The target is virulence-associated protein A from *Dichelobacter nodosus*.

Target sequence: MAKMKNPPHPGLMLKVMYLEPLGLNITETAEKLDMPRSALSEIVNAKRAISPEVAVKLEKAFPKHSASFWLRAQAGYALSRVNPHCADKVKPIKTSPLMESV

Starting minibinder sequence: MTFEEFKKEAEEKLKIVEKNSPNPEYRSDARILLEKVKEKREEELSQSQMNVILQVIQFIADNLDADADVFIKALFTLLN

In silico complex, binder last:
Amino acid sequence: MAKMKNPPHPGLMLKVMYLEPLGLNITETAEKLDMPRSALSEIVNAKRAISPEVAVKLEKAFPKHSASFWLRAQAGYALSRVNPHCADKVKPIKTSPLMESV
Amino acid sequence: MTFEEFKKEAEEKLKIVEKNSPNPEYRSDARILLEKVKEKREEELSQSQMNVILQVIQFIADNLDADADVFIKALFTLLN
């Protein structure tokens, strides 16, 4: 039973939480954020991660949601895209014998 | 998706969170959000908003033991 749905990309969250309700287009928003239009377009279309610099700009423009909010959403999205088998060969590192010998 | 399908799915999944989240604050938040979904009118939400709201709710319902603070806050913004 497949129950692991991905969270939305934070750029899509930005679009539906702010751009659409405020009637802001990509060109206008990119100018207000002091960033390239193409970079913002890629973010909103889930092609580019929200960087820390962009997150700080988003906090300034939309103070209700902090830079931390955007970065945590980006981290959640990034983790959801990790191959579920990427760590199959990694085992917990045992420290008990070392701790007991101390 | 239709607005009626959105409401049915959103309410169903929010009830799962309200009943099953190990976090009492998330259970309380889900109850509040459930009432907000019930009160929404079709003209208040775009298709993209409905899709994102459902995607977020589904993610929380599928990951009940995860930190959902960001996603709960997003739902309050989208459903406000």

However plausible, the structures and binding effects described here are computed predictions, not measurements.

## Mutant 1

S48Y+Q55W+N63W+F71V is strongly disfavored by the calculation, so the starting design remains the baseline. In that design, binder Ser48 hydrogen-bonds to target Glu20, Gln55 bonds to the backbone of target Asn6, and Phe71 rests against target Pro7. The mutant cannot be placed reliably. Its three new aromatic side chains may crowd the interface, but none can be singled out.

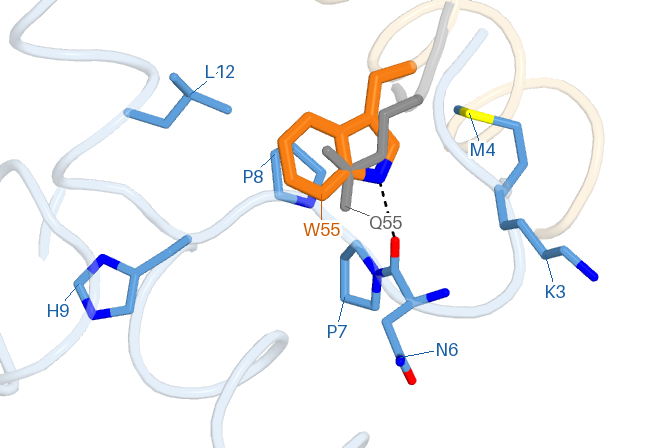
Q55W near target Asn6, Pro7 and Pro8, with the old side chain gray, the new one orange and target residues blue. Here and below, any dashes link polar atoms that lie close in one sampled model; the discussion ignores those that don't recur across predictions.

## Mutant 2

The calculation strongly disfavors S48L+V70Q, and the baseline stands. The binder shifts, and Leu48 trades the hydrogen bond to target Glu20 for contact with Leu12 and Val16. Binder Val70 lies against target Phe69, Arg72 and Ala73; glutamine keeps only Phe69 and bonds to the Ser66 backbone. A polar amide may suit this largely nonpolar patch poorly, although its effect is not isolated.

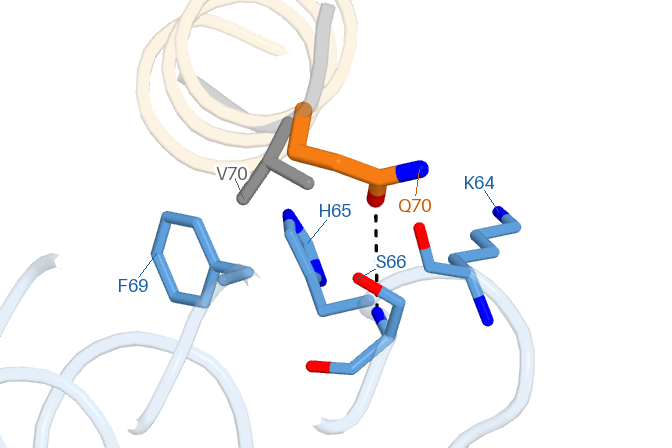
V70Q near target Ser66 and Phe69, with the old binder superimposed on the new pose.

## Mutant 3

F59I+D62E is neutral in the calculation and is not retained. Binder Ile59 keeps the phenylalanine's contacts with target Asn6 and Pro7 while exchanging Lys5 for Met4. Binder Glu62 loses the aspartate's contact with target Lys3. Other binder residues also gain contact with target Met4, possibly offsetting these losses.

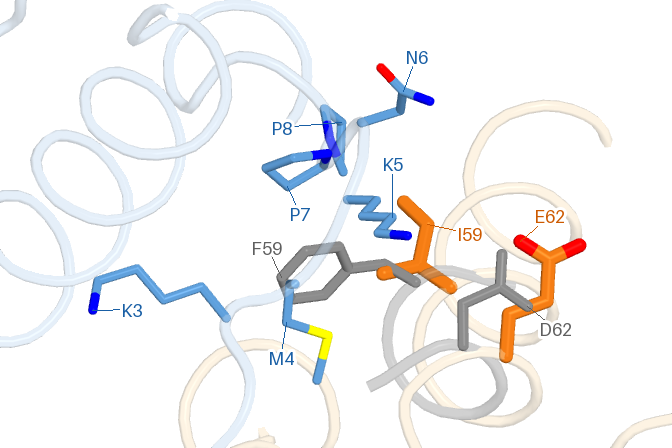
F59I+D62E beside target residues Lys3 through Pro8.

## Mutant 4

Q55S+F71Y is favored by the calculation and becomes the baseline. Binder Ser55 still touches target Pro8 but gives up Pro7 and the hydrogen bond to the Asn6 backbone, so that bond appears dispensable. Binder Tyr71 meets target Pro7 as phenylalanine does. These contacts do not explain the gain or show which substitution supplies it.

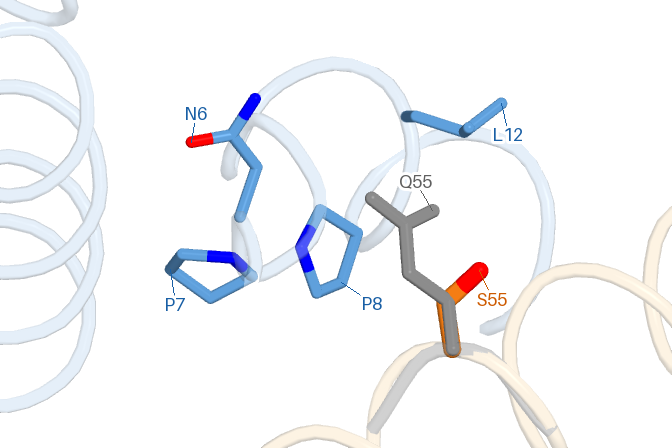
Q55S with target Asn6, Pro7, Pro8 and Leu12.

## Mutant 5

N63M is disfavored by the calculation and is dropped. Asn63, in a binder loop, only grazes target Lys5, and methionine finds no stable partner on the target. Leaving a hydrophobic side chain exposed in a loop may be costly, though the contacts offer no clear cause.

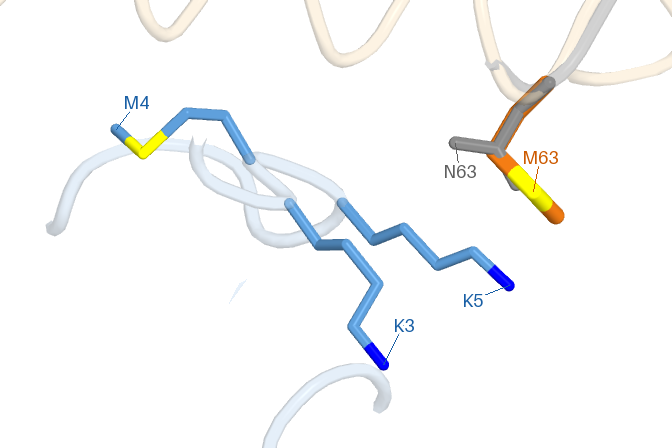
N63M near target Lys3, Met4 and Lys5.

## Mutant 6

V52E is heavily disfavored, leaving the baseline unchanged. On binder helix 3, glutamate occupies the valine's place against target Leu12 and Val16, probably burying a charge against side chains that cannot compensate for it. The hydrogen bonds from binder Ser46 to target Glu20 and from binder Gln49 to the target Val16 backbone also disappear.

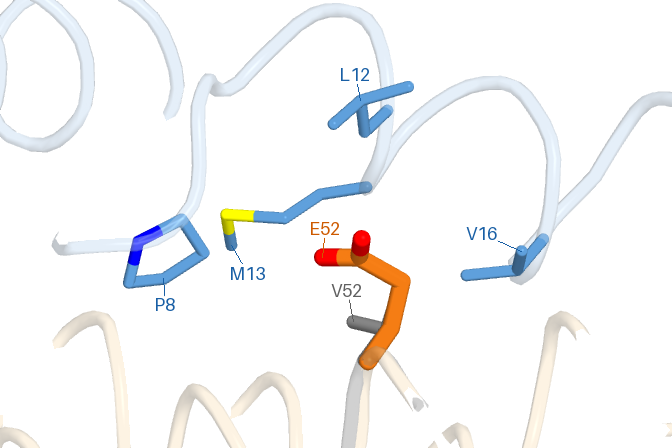
V52E among target Pro8, Leu12, Met13 and Val16.

## Mutant 7

The calculation is indifferent to S21D+Q58R+V70P+K73E, which is not carried forward. Binder position 21 stays off the interface, Arg58 gains contact with target Met4, and Pro70 covers the same patch as valine. Binder Glu73 remains against target His65 and Phe69 but lacks the lysine's hydrogen bond to the Lys64 backbone. Gains and losses may cancel.

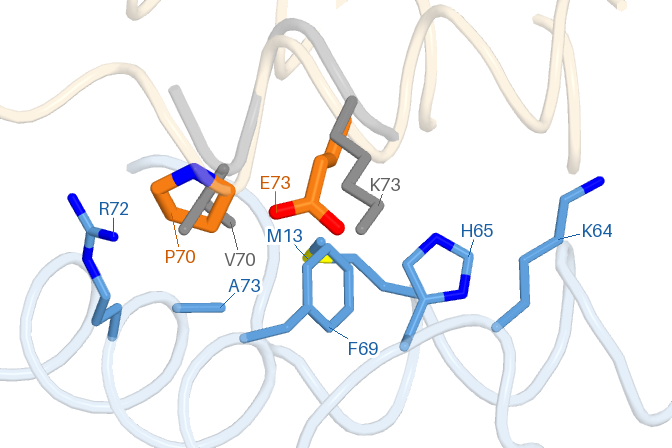
V70P+K73E with target His65, Phe69, Arg72 and Ala73.

## Mutant 8

V70Y+A74W is strongly disfavored by the calculation and is discarded. Binder Tyr70 keeps the valine's partners. Where binder Ala74 only brushes the target, tryptophan presses against its Met13, Val16, Met17 and Phe69. Meanwhile, binder Thr77 and Leu78 lose target Met17 and Val16, respectively, suggesting that the added bulk lifts the end of helix 4 away.

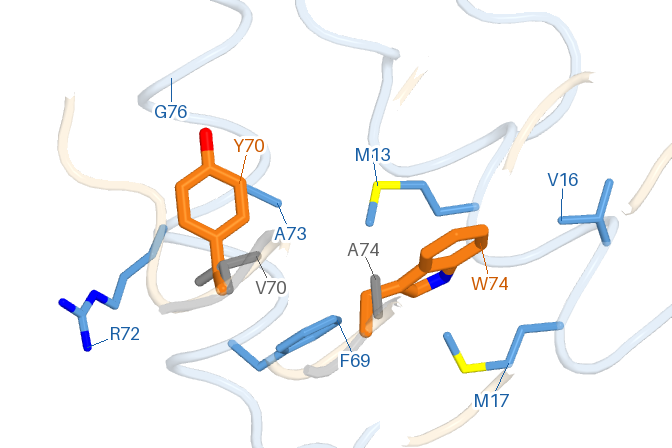
V70Y+A74W with target Met13, Val16, Met17 and Phe69.

## Mutant 9

The calculation disfavors Q49N+V52I+N63M+T77Y, so the baseline is kept. The shorter binder Asn49 loses the hydrogen bond to the target Val16 backbone, while Ile52 retains the valine's partners. Binder Tyr77 exchanges a hydrogen bond to target His65 for one to the Met17 backbone and also reaches Tyr18. Since N63M is disfavored alone, the other substitutions need not be responsible.

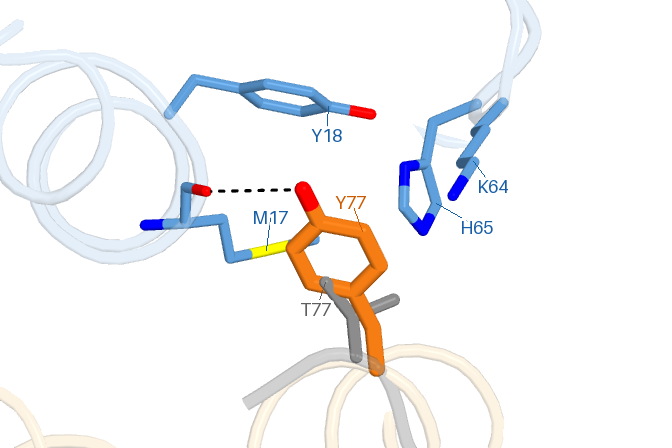
T77Y beside target Met17, Tyr18, Lys64 and His65.

## Mutant 10

Q49W+N63I+V70W+L78W is sharply disfavored and is set aside. No dependable binding geometry emerges. In the baseline, binder Gln49 and Leu78 both meet target Val16, and Val70 sits against target Phe69, Arg72 and Ala73. Tryptophans at all three sites plausibly exceed the available space.

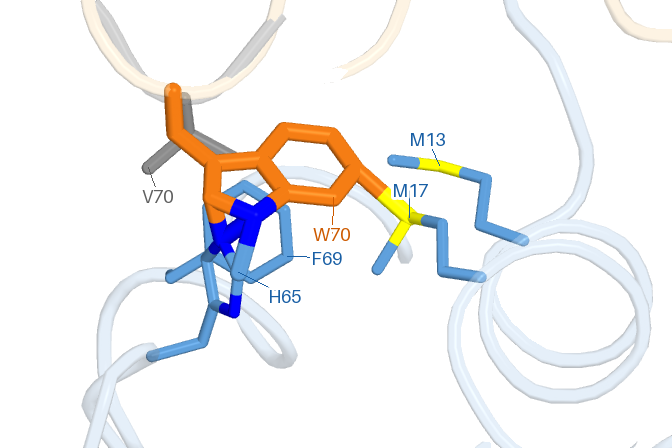
V70W near target Met13, Met17, His65 and Phe69, with the old binder overlaid on the new pose.

## Mutant 11

F59Y+T77S makes little difference to the calculation, and the baseline stays. Binder Tyr59 preserves the ring's contacts with target Lys5, Asn6 and Pro7. Binder Ser77 keeps the hydrogen bond to target His65 but, lacking threonine's methyl group, loses the packing against Met17 and His65. New contacts with target Lys3 and Met4 may compensate.

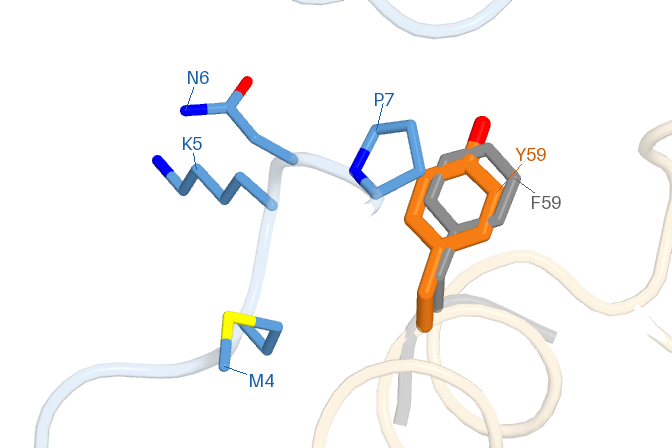
F59Y alongside target Met4, Lys5, Asn6 and Pro7.

## Mutant 12

The calculation favors V70P, which enters the baseline. Like valine, proline contacts target Phe69, Arg72 and Ala73. Its neighbors gain contacts: binder Asp69 settles against target Arg72, and binder Tyr71 reaches target Met13 and hydrogen-bonds to the Ala73 backbone. The bond from binder Ser46 to target Glu20 is lost.

Proline often suits the first turn of a helix, and here it may steady the start of helix 4 while remaining compact and nonpolar. Its benefit is not apparent in mutant 7, where the accompanying substitutions presumably mask it.

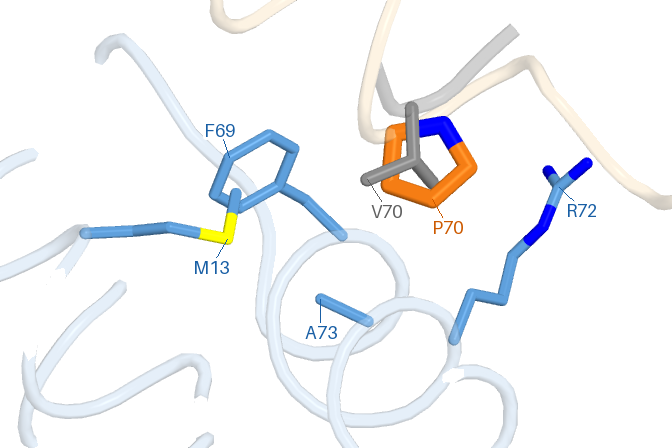
V70P with target Met13, Phe69, Arg72 and Ala73.

## Mutant 13

N51E+V56M+F59Y+L64P is favored by the calculation, and all four substitutions join the baseline. Binder Met56 keeps the contact with target Pro8, which binder Val52 now also reaches, and Tyr59 stays against target Asn6 and Pro7. Binder Glu51 only skims target Met4, while loop position 64 remains off the interface. Closer packing around target Pro8 or a stiffer binder loop could contribute, but no single substitution can be credited.

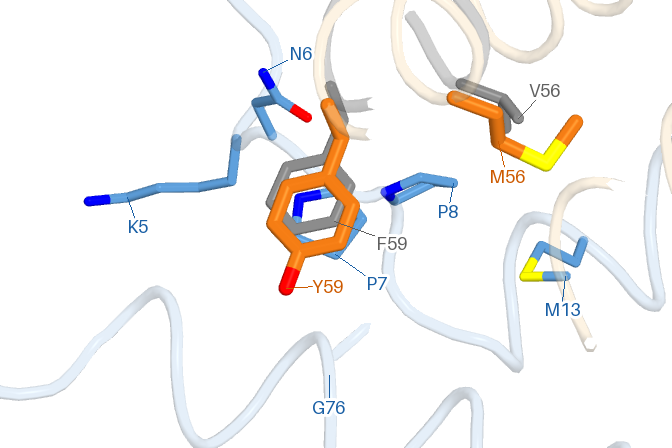
V56M+F59Y near target Asn6, Pro7, Pro8 and Met13.

## Mutant 14

T77I is neither favored nor disfavored and is not adopted. Binder Ile77 loses the hydrogen bond to target His65 but still lies against Met17 and His65 and adds Lys64. Extra nonpolar contact may make up for the missing hydroxyl.

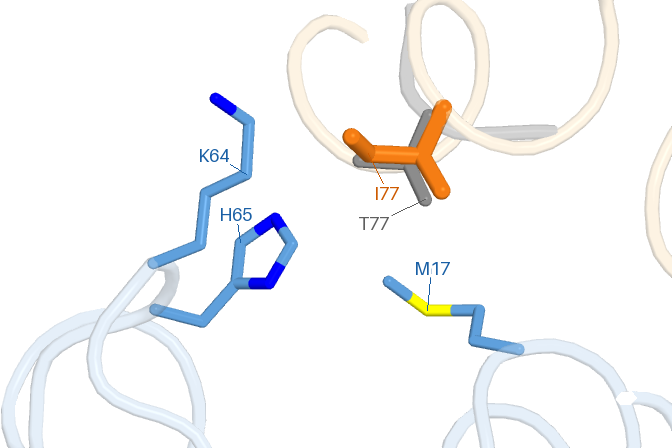
T77I beside target Met17, Lys64 and His65.

## Mutant 15

With N20E+D69A, the calculated outcome is essentially unchanged, and the baseline holds. Position 20, on binder helix 1, makes no lasting target contact in either form. Binder Ala69 gives up the salt bridge to target Arg72. Either that bridge contributes little, or a new one between binder Glu9 and target Lys3 offsets its loss.

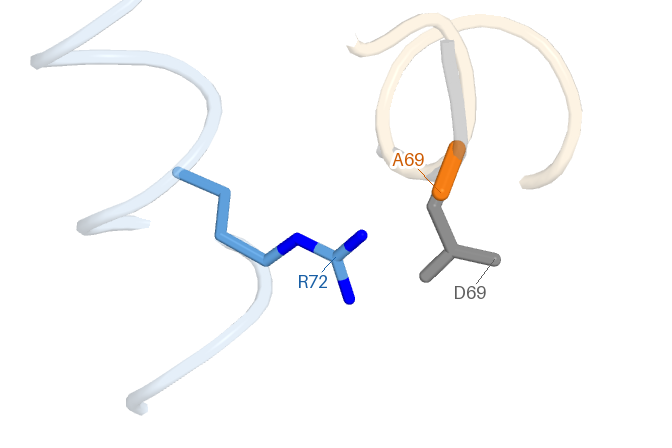
D69A opposite target Arg72.

## Mutant 16

P24A+Q58R+D69A+K73E comes out level with the baseline and is not kept. Binder position 24 stays clear of the target, Arg58 approaches the like-charged target Lys3, and Ala69 again forfeits the bridge to target Arg72. Binder Glu73 touches target Phe69 just as lysine does, suggesting that this contact relies on the side chain's methylene groups more than on its charge.

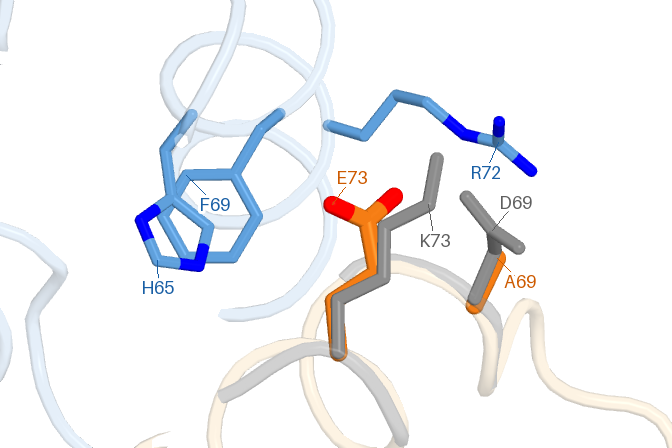
D69A+K73E with target His65, Phe69 and Arg72.

## Mutant 17

The calculation shows no preference between E51K+Q58R and the baseline, which is retained. Binder Lys51 loses a marginal contact with target Met4, and Arg58, like glutamine, only brushes target Asn6. Both positions seem peripheral enough to tolerate a change of charge.

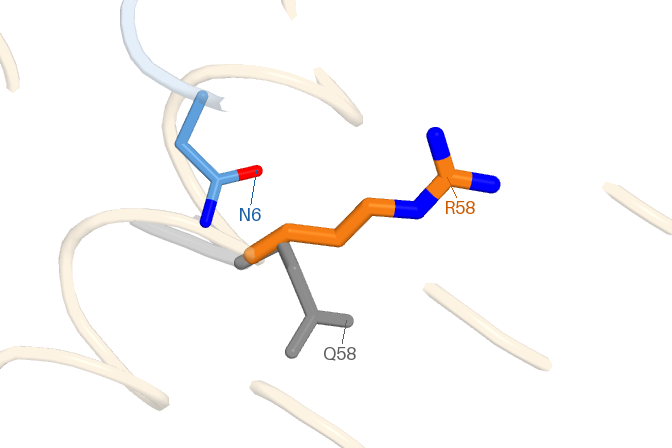
Q58R near target Asn6.

## Mutant 18

V52I+Y59V is disfavored by the calculation and goes no further. Binder Ile52 adds target Met13 to its partners, but Val59 loses target Asn6 and keeps only Pro7. Binder Tyr71 also loses its packing and hydrogen bond with target Ala73. Valine may be too short at position 59, or isoleucine too bulky at 52; this pair cannot distinguish the two.

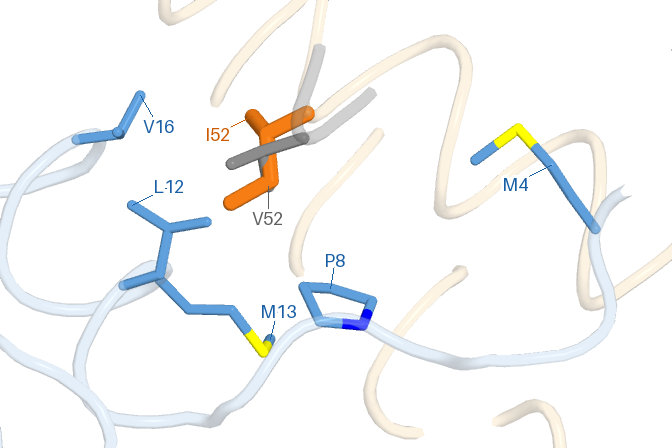
V52I among target Pro8, Leu12, Met13 and Val16.

## Mutant 19

The calculation disfavors S48K+P70H, and neither substitution is kept. Binder Lys48 extends onto target Leu12 and Val16, whereas serine makes only glancing contacts. Binder His70 retains the proline's partners, but its neighbors loosen: Asp69 no longer lies flat against target Arg72, Tyr71 loses its bond to target Ala73, and Lys73 leaves target Phe69. This partly reverses the gains of mutant 12, consistent with proline positioning helix 4, although Lys48 may share responsibility.

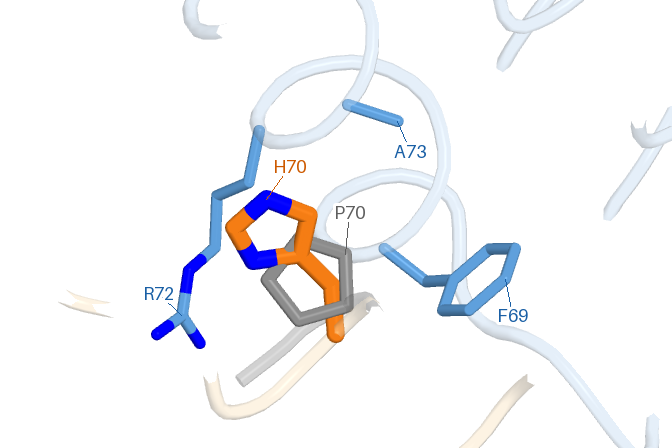
P70H with target Phe69, Arg72 and Ala73.

## Final design and interface preferences

The best design overall is mutant 13, carrying N51E+Q55S+V56M+F59Y+L64P+V70P+F71Y. The calculation strongly favors it over the starting design, and its interface is predicted with confidence.

Final sequence: MTFEEFKKEAEEKLKIVEKNSPNPEYRSDARILLEKVKEKREEELSQSQMEVILSMIQYIADNPDADADPYIKALFTLLN

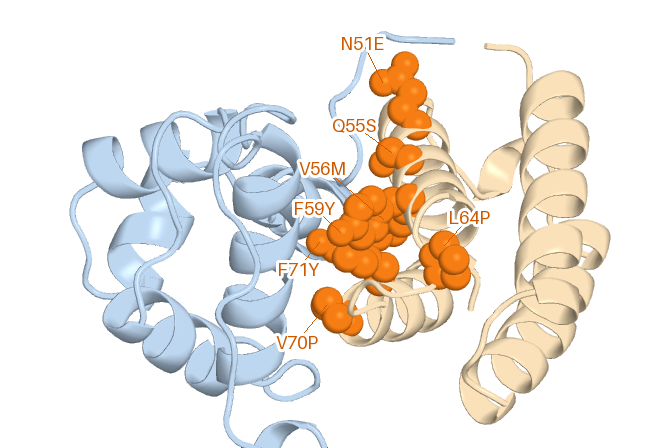
The whole final complex, with the target pale blue, the binder pale orange and side chains that differ from the start as orange spheres.

The predictions favor a mostly nonpolar interface built from binder helices 3 and 4. On helix 3, a compact hydrophobic residue at 52 fits target Pro8, Leu12 and Val16. Binder Met56 and Tyr59 cover the target loop from Asn6 to Pro8, with phenylalanine or isoleucine also apparently acceptable at 59, and Gln49 is long enough to bond to the target Val16 backbone.

On helix 4, the predictions favor proline at 70 against target Phe69, Arg72 and Ala73, followed by a tyrosine that touches target Pro7 and Met13 and bonds to the Ala73 backbone. A small residue at binder position 74 appears to let Thr77 and Leu78 settle around target Met17. Binder Asp67 and Asp69 form salt bridges with target Arg72, though Asp69 seems replaceable, as do the residues at binder positions 51, 58, 73 and 77.

The predictions argue against a carboxylate at binder position 52, methionine at 63, and several large aromatics introduced together. Glutamine, histidine, tyrosine and tryptophan at 70 appear only in disfavored combinations and also warrant caution.